# An antibody against an inhibitor of the KinA sporulation pathway

A glutamate on a helix near the target's C-terminus sits among the loops of an antibody Fv. The target is a Thermoactinomycetaceae inhibitor of the KinA pathway to sporulation, a predicted exonuclease, and the sequence may be one domain of it. All structures and binding outcomes here are computed, not measured.

Target: MKNLMVLDVKTTCYALGQAPADFIPEIIRIQAIILHTDRMRILEKYHCHIQPTIFPRLSPFCTEFTHIRQQEVDRGIPYQEAMKSISKLTTQYQTIPAFWGYYGHLQLVRQCKRLQVLLPIPKRFITIKHNYSKFYRLEYMKKLGHVLQYHGLESSVPPTDPIADAKKVAKIISILLEEGWEHRYLK

Starting antibody: VH: EVQLVESGGGLVQPGGSLRLSCAASGFTSSGPRVHWVRQAPGKGLEWVASIYLRSGLTSYADSVKGRFTISADTSKNTAYLQMNSLRAEDTAVYYCARRPKPRGPSDPSRALPYWGQGTLVTVSS VL: DIQMTQSPSSLSASVGDRVTITCRASQSIYDALAWYQQKPGSAPSLLIYSTSNLQSGVPSRFSGSRSGTDFTLTISSLQPEDFATYYCQQSRRFASLTFGQGTKVEIK

Co-folded model of the target and the binder:
């Protein structure tokens, strides 16, 4: 069994149709949980806020949607420093990255490329949303909140917790593993 | 052969506490989830709580949230239901129920083939 | 949460009768429905899982079917040992298991 790095990112965003011309999403929070898949134990938690540089002022929609306030991003660290921290965790625990869906991974790759920063995780990764849907043979994929409700965990993590979504995904991974889910990257 | 045995039921005054146990035998490995289901006299079945034995993830019915705590000791293959602040409406036969670990990619059933005999909890002055 | 509405609440029947019990889910649960039999003084006993699959040891006179969100338990020829209370249970949600209120099958 390998260690998983459960990752969630939040980006700058706007309501549909309200983004400025040439808007580029920028990562403003990273959440990471190191999960030992054999023991089903969290080994370490990490989060940070990151200063956006292209669109540094959060939209009202973004603040409401992400629960991230302007002052939190204003005191955030540079992107390169956040990537260095994630790289240290990757190396220390020899992790395979896991995301809920594809969006977080896509934004991480795009911003690393744009800023010429080495990707701090292995290229191969696991999308838990798709693995969950396949394991339970769902007709269509469910949002993270619906999956938690499905398992009676809808109120187990406060939305103001800065690693809330990473915690939610880690709980779902634990359920999958206990229910007999196997993945080739986990041997 | 899989067997589930509940114990710890009895008579208790309102506001009192009681701890139920569900001991399992005949399981070959860690079972995934244990449920407590109760049945008031003359009434239907009501789910109370559940626990995943390895991860410790728990869930509770709204009627018991904050008063009941489910836990497990995997070394003894036993789940527990700690019941506090008991009320008259908690009077019921309490069953533990369990299913085997699912195998394979087919539609996973969450039906409960294994039930204990039940233990009676009476909350009365 | 998923509400399970079971009907009828009781029925009277004679040995040899065909008996039909219905359970309706408040939302789609696909085929994730189980049926249980409970005799007085005993724990529930699983009859059917995933709509139509008989649990090991259950007589073939029991059957289950589905049309959309409506589920049916059928006993093709009622036997003396079948006088009991029957419950449906949605098996789609894992934490908040929901049972129908029960159908008591009584001797006529």
């Amino acid at each position: 069994m390998k260690n998983l790095m459960v990752l969630d990112v939040k980006t700058t965003c706007y309501a549909l149709g309200q983004a400025p011309a040439d808007f580029i999403p920028e990562i403003i929070r990273i959440q990471a949980i190191i999960l030992h898949t054999d023991r089903m134990r969290i080994l370490e938690k990490y989060h940070c806020h990151i200063q956006p540089t292209i669109f540094p002022r959060l939209s009202p929609f973004c603040t409401e949607f992400t629960h991230i306030r302007q002052q939190e991003v204003d005191r955030g660290i540079p992107y390169q420093e956040a990537m260095k921290s994630i790289s240290k965790l990757t190396t220390q625990y020899q992790t395979i990255p896991a995301f809920w869906g594809y969006y977080g991974h896509l934004q991480l790759v795009r911003q690393c490329k744009r800023l010429q920063v080495l990707l701090p995780i292995p290229k191969r990764f696991i999308t838990i949303k798709h693995n969950y849907s396949k394991f339970y043979r769902l007709e269509y994929m469910k949002k993270l909140g619906h999956v938690l409700q499905y398992h009676g965990l809808e109120s187990s993590v406060p939305p103001t917790d800065p690693i809330a979504d990473a915690k939610k995904v880690a709980k779902i991974i634990s359920i999958l593993l206990e229910e007999g889910w196997e993945h080739r990257y986990l041997k | 052969e899989v067997q589930l045995v509940e114990s710890g039921g009895g008579l208790v005054q309102p506001g009192g506490s009681l701890r139920l146990s569900c001991a399992a035998s005949g399981f070959t490995s860690s079972g995934p989830r244990v449920h407590w289901v109760r049945q008031a006299p003359g009434k239907g079945l009501e789910w109370v709580a559940s626990i995943y034995l390895r991860s410790g993830l728990t869930s509770y019915a709204d009627s018991v949230k904050g008063r009941f705590t489910i836990s497990a000791d995997t070394s003894k293959n036993t789940a527990y239901l700690q019941m506090n602040s008991l009320r008259a409406e908690d009077t019921a036969v309490y069953y533990c129920a369990r299913r085997p670990k699912p195998r394979g990619p087919s539609d996973p059933s969450r039906a409960l083939p294994y039930w204990g005999q039940g233990t009676l909890v009476t909350v009365s002055s | 949460d998923i509400q399970m509405t079971q009907s009828p609440s009781s029925l009277s029947a004679s040995v040899g009768d065909r008996v039909t019990i219905t359970c309706r889910a408040s939302q789609s649960i696909y085929d994730a429905l189980a049926w249980y039999q409970q005799k007085p003084g005993s724990a529930p006993s699983l009859l059917i899982y995933s709509t139509s699959n008989l649990q090991s040891g259950v007589p073939s006179r029991f059957s289950g079917s589905r049309s959309g969100t409506d589920f049916t338990l059928t006993i093709s020829s009622l036997q003396p040992e079948d006088f009991a209370t029957y419950y449906c249970q949605q098996s789609r949600r894992f934490a908040s298991l929901t049972f129908g209120q029960g159908t008591k099958v009584e001797i006529k």

Antibody residues are marked heavy or light and numbered sequentially along each chain; unmarked residues are the target's. The glutamate is E178.

## CDR-H2 and its neighbours

What do heavy P32L and S55T do? The CDR-H1 proline rests against E178, and the CDR-H2 serine hydrogen-bonds to it through backbone and side chain. The result is a large predicted loss, with no reliable pose. Threonine keeps the hydroxyl, so its extra methyl may crowd the site, though the leucine could be responsible.

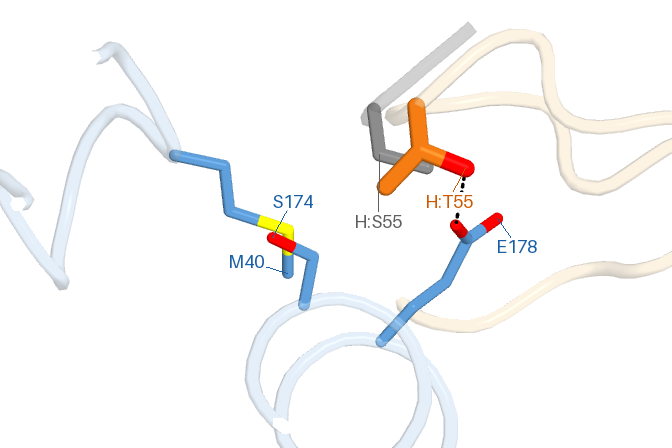
Heavy S55T near M40, S174 and E178, with old side chains gray, new ones orange and target residues blue. These views use one predicted model apiece and draw its polar contacts as dashes; a bond that most other predictions lack is treated as absent in the text.

How do heavy R54K and G104R fare? The arginine contacts M40 and hydrogen-bonds to E178 and the D38 backbone; the CDR-H3 glycine has no steady partner. The predicted effect is positive, making this the best design so far. Lysine keeps those contacts and heavy R104 adds nothing steady, so the contacts leave the gain unexplained.

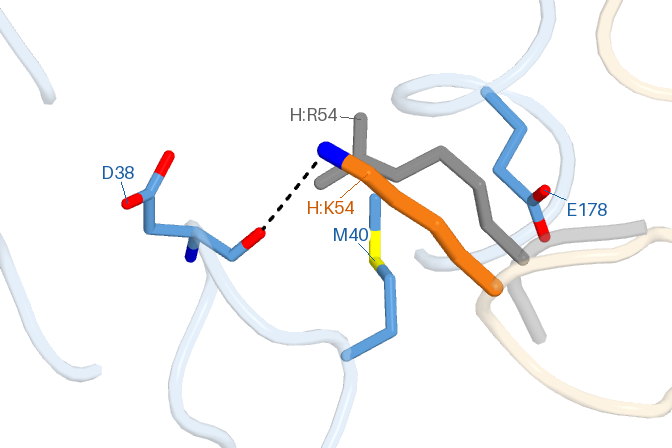
Heavy R54K beside D38, M40 and E178.

What follows from heavy L53I and L57M? The first leucine grazes E178, and the second lies against K171 and I175. This variant underperforms in silico. Methionine also reaches S174, but heavy K54 loses its bond to D38 and light F94 its packing against Y150, perhaps because the interface adjusts.

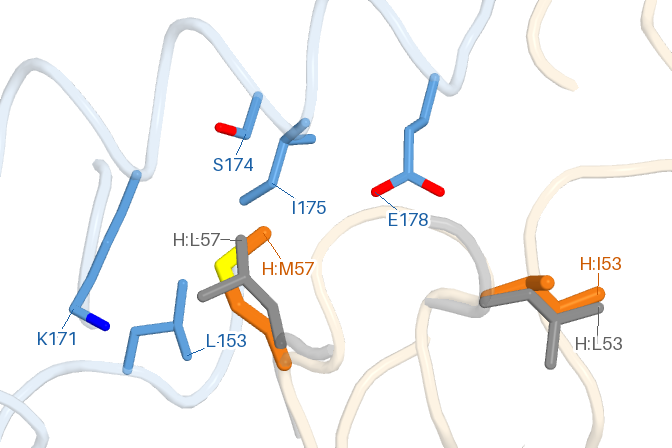
Heavy L53I and L57M with K171, S174, I175 and E178.

And heavy L57Q with T58I? The leucine covers K171 and I175, while the threonine brushes L153. The predicted loss is large, and the pose becomes uncertain. A polar amide may suit this greasy patch poorly, though its effect is not isolated.

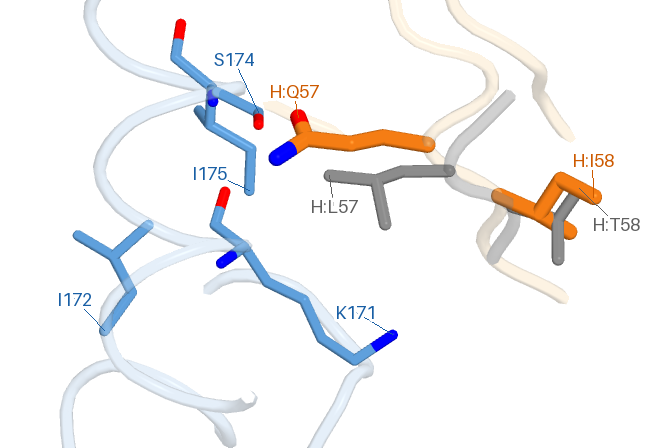
Heavy L57Q and T58I, laid onto the earlier pose, near K171 and I175.

What about heavy L57I and S106G? The leucine still meets K171 and I175; the CDR-H3 serine skims F135 and R137. A predicted gain makes this the best design so far. Isoleucine adds contact with L153, and heavy D107 forms a salt bridge with R137, although heavy R104 also approaches that like charge. Snugger packing or a more flexible loop could be the reason.

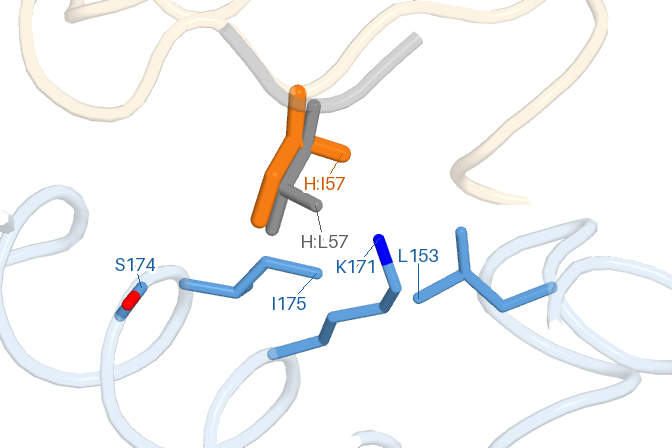
Heavy L57I among L153, K171, S174 and I175.

What happens with heavy S55Y and S59Y? The first serine now touches M40 as well as bonding to E178; the second only grazes H151. The predicted effect is strongly negative, with no dependable pose. A ring probably cannot fit beside M40 and E178, though either tyrosine could be at fault.

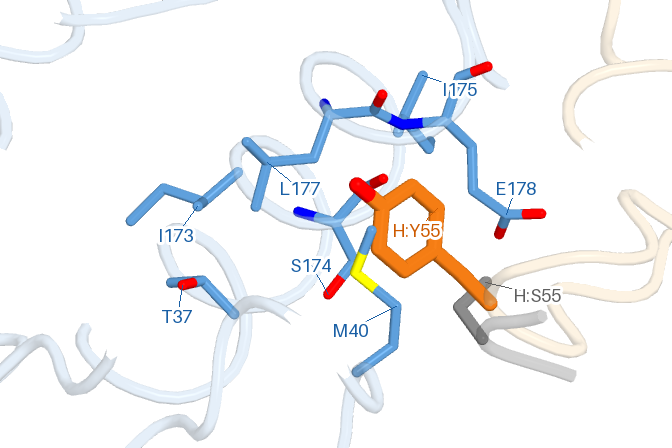
Heavy S55Y, laid onto the earlier pose, near M40, S174 and E178.

How do heavy S55D and D107N compare? The serine bonds to E178, and the aspartate pairs with R137. The variant underperforms badly in silico and cannot be placed reliably. One mutation brings an acid to an acid, and the other removes a salt bridge's negative charge; both plausibly hurt.

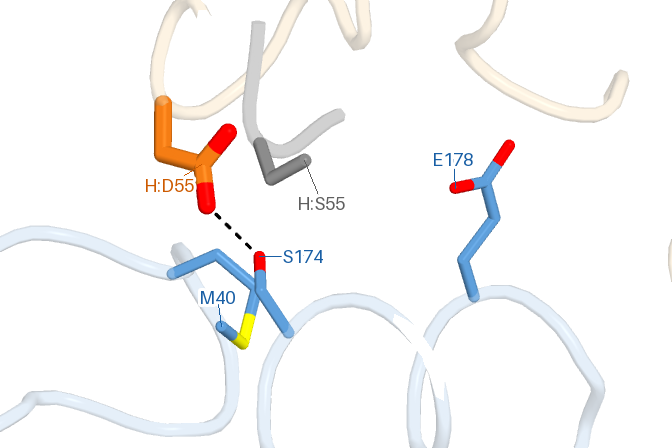
Heavy S55D beside M40, S174 and E178.

## Heavy loops around R137, E178 and E179

What comes of heavy P32K and P105F? The first proline touches E178; the second, in CDR-H3, rests on F135 and hydrogen-bonds to R137 through its backbone. There is a predicted loss. Lysine still touches E178, but phenylalanine merely leans on R137, and the heavy D107 salt bridge disappears. Proline may help hold CDR-H3 in shape.

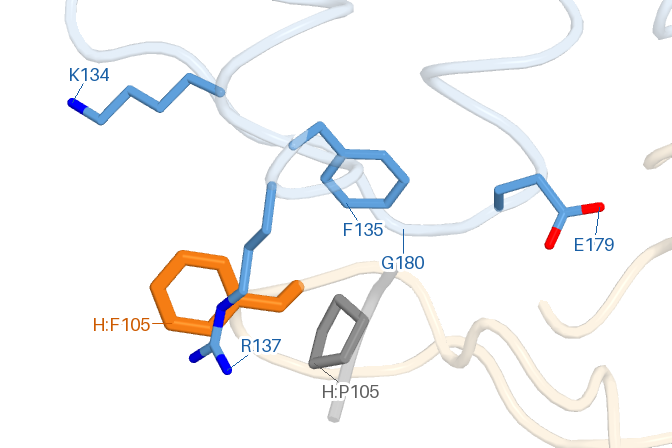
Heavy P105F near F135, R137 and G180.

What do heavy P32R and Y52F change? The proline meets E178, while the CDR-H2 tyrosine lies across I175, E178 and E179 and hydrogen-bonds to E179. The predicted effect is negative. Phenylalanine keeps the packing without the bond, the pose shifts, and heavy D107 parts from R137. The missing hydroxyl is a likely contributor; arginine, like lysine, gains no salt bridge to E178.

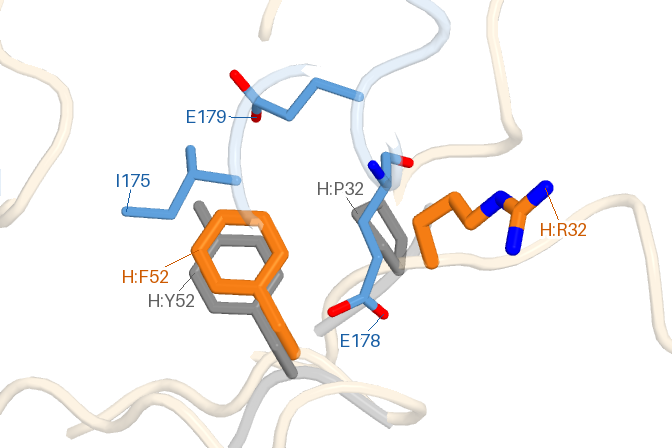
Heavy Y52F and P32R with I175, E178 and E179.

## Heavy and light loops across the site

How does heavy S55W fare with light R93H? The serine bonds to E178; the CDR-L3 arginine pairs with E154 and bonds to the Q149 backbone. A large predicted loss follows, without a trustworthy pose. Tryptophan is probably too bulky, and histidine lacks arginine's reach and dependable charge.

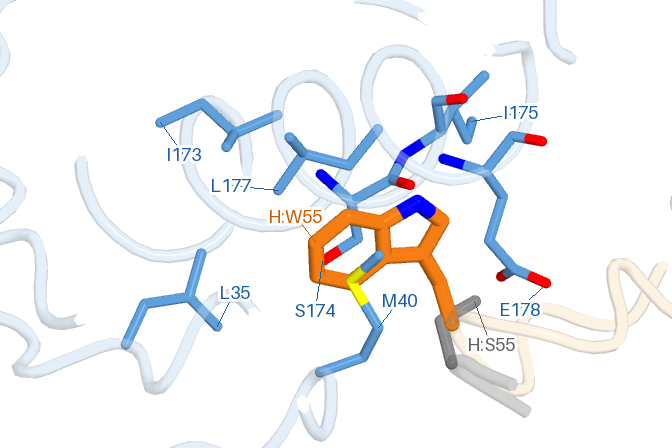
Heavy S55W, laid onto the earlier pose, near M40, S174 and E178.

What about heavy S55V and light R92K? The serine touches M40 and bonds to E178, while this CDR-L3 arginine lies against Y150. The predicted loss is large. Valine contacts M40 and S174 and keeps the backbone bond to E178, but cannot make the side-chain one. Lysine only grazes Y150, and the heavy D107 salt bridge goes, so several changes may contribute.

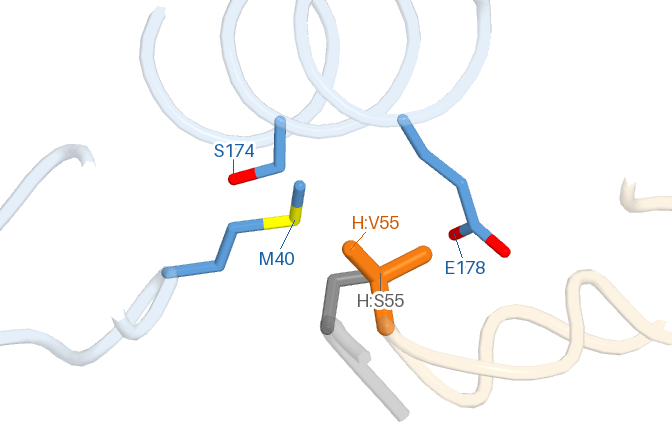
Heavy S55V beside M40, S174 and E178.

What is the effect of heavy Y52R and K54R? The tyrosine spans I175, E178 and E179; the lysine touches D38, M40 and E178. The variant falls far behind in silico, with no reliable pose. Earlier designs accommodate heavy R54, so losing the tyrosine is the likelier cause, despite the acids nearby.

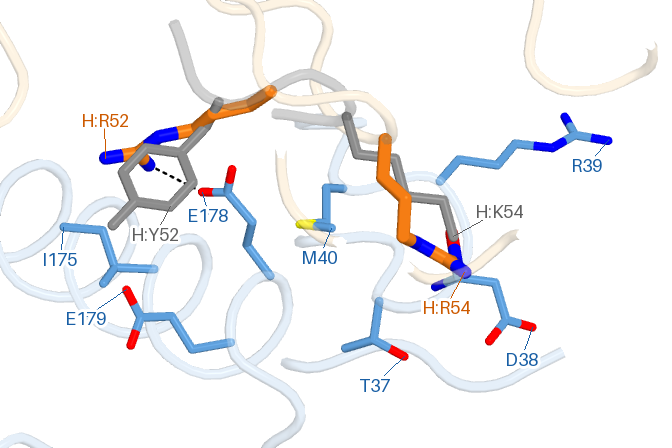
Heavy Y52R and K54R with D38, M40, I175, E178 and E179.

And heavy S55R with S59T? These serines respectively bond to E178 and brush H151. The predicted effect is strongly negative, and the pose is uncertain. Arginine complements E178 in charge but probably lacks room, although threonine's share is unknown.

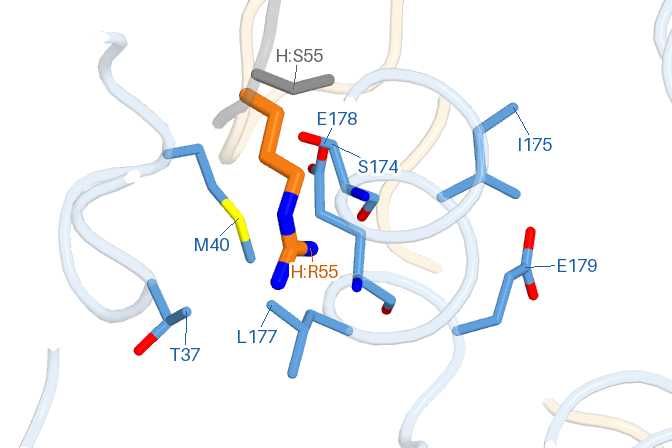
Heavy S55R, laid onto the earlier pose, near M40, E178 and E179.

What do heavy S109P and light F94P bring? The CDR-H3 serine has no steady contact; the CDR-L3 phenylalanine touches Y136 and H151 and shares a backbone hydrogen bond with Y150. The variant outperforms in silico and becomes the best design so far. Light P94 trades those contacts for packing against Y150, and heavy P32 now reaches E179. The prolines may stiffen their loops favorably, but neither can be credited alone.

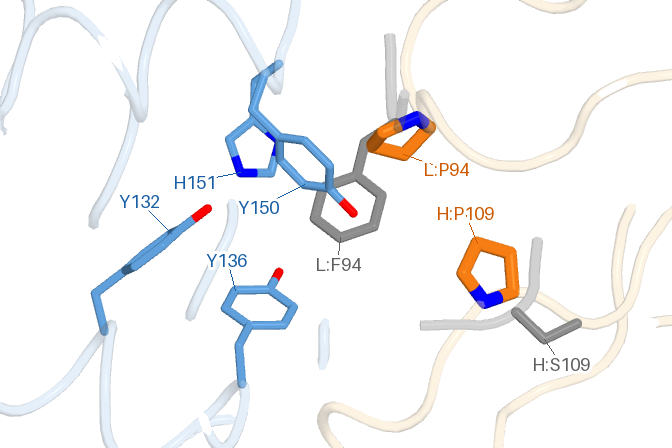
Light F94P and heavy S109P with Y136, Y150 and H151.

## CDR-H3 and the edge of CDR-H1

How do heavy P100K and P108F fare? Neither CDR-H3 proline touches the target steadily. The prediction is essentially unchanged, and the mutations are not kept. Lysine finds no partner, and phenylalanine skims Y136, L138 and Y150, apparently too lightly to matter.

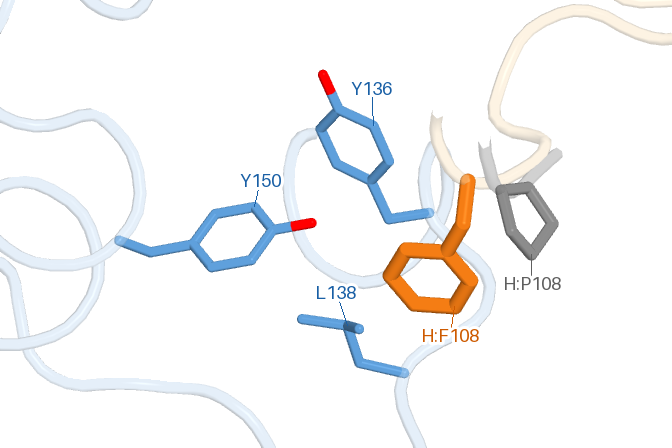
Heavy P108F near Y136, L138 and Y150.

What follows from heavy S30V and P113A? Neither the CDR-H1 serine nor the CDR-H3 proline has a steady target contact. The outcome is a predicted loss. The replacements find no partners either, yet heavy R104 and P105 lose contacts with R137, suggesting an indirect change in CDR-H3's shape.

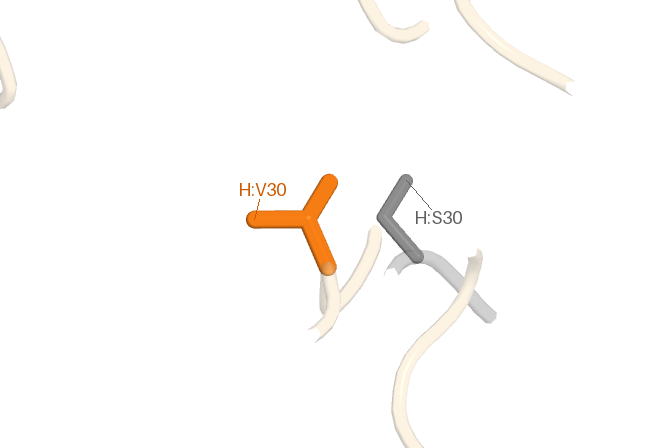
Heavy S30V, with no target residue close enough to draw.

What happens with heavy R104L and D107E? The arginine lies against R137 despite their like charges, and the aspartate forms a salt bridge with it. The predicted effect is negative. Neither replacement holds a steady contact, and heavy P105 lets go of F135 and R137. Glutamate keeps the charge, so the loop's geometry probably matters too.

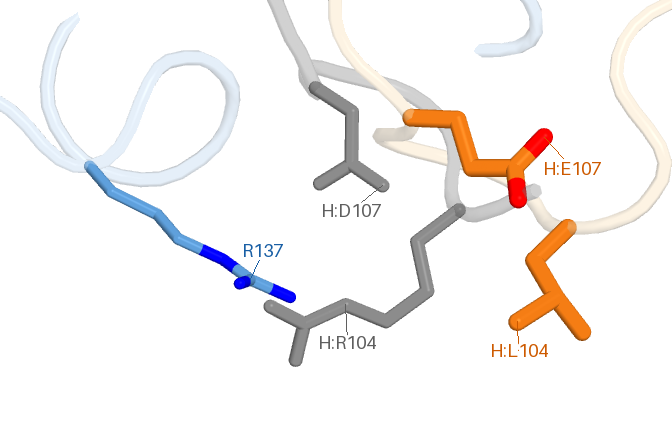
Heavy R104L and D107E near R137.

## What this target wants from a binder

The best design overall carries heavy R54K, L57I, G104R, S106G and S109P, plus light F94P. It shows a large predicted gain over the start, with a confidently modelled interface.

Final antibody: VH: EVQLVESGGGLVQPGGSLRLSCAASGFTSSGPRVHWVRQAPGKGLEWVASIYLKSGITSYADSVKGRFTISADTSKNTAYLQMNSLRAEDTAVYYCARRPKPRRPGDPPRALPYWGQGTLVTVSS VL: DIQMTQSPSSLSASVGDRVTITCRASQSIYDALAWYQQKPGSAPSLLIYSTSNLQSGVPSRFSGSRSGTDFTLTISSLQPEDFATYYCQQSRRPASLTFGQGTKVEIK

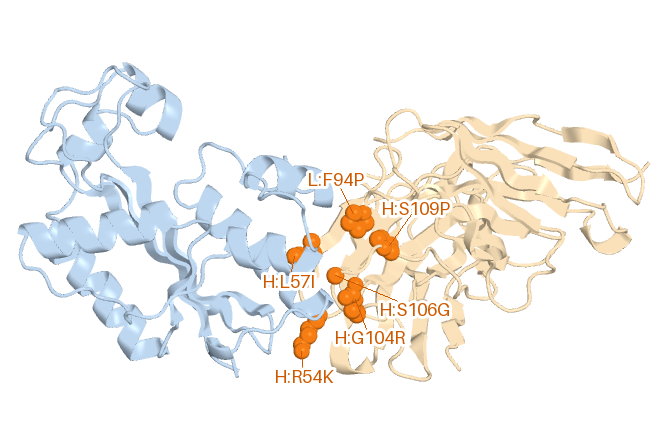
The whole final complex, with target pale blue, binder pale orange and side chains that differ from the start as orange spheres.

The predictions favor a CDR-H2 fitted closely around E178, with backbone hydrogen bonds from heavy L53, K54 and S55. Heavy 55 appears to need serine's small hydroxyl side chain: every replacement comes with a large predicted loss, though always alongside another mutation. At E179, the favored design offers the hydroxyl of heavy Y52 and the positive charge of heavy R99. Heavy 57 suits a branched hydrophobic residue against K171 and I175.

Further along, the predictions favor heavy P105 against F135, the short acid of heavy D107 at R137, and light residues 92 to 95 along Q149, Y150 and H151, with proline at light 94.

They argue against bulk or charge at heavy 55, a polar residue at heavy 57, long side chains at heavy 32, and replacing heavy Y52. Charge matching alone is a poor guide, and mutations away from the contacts can still unsettle CDR-H3 at R137.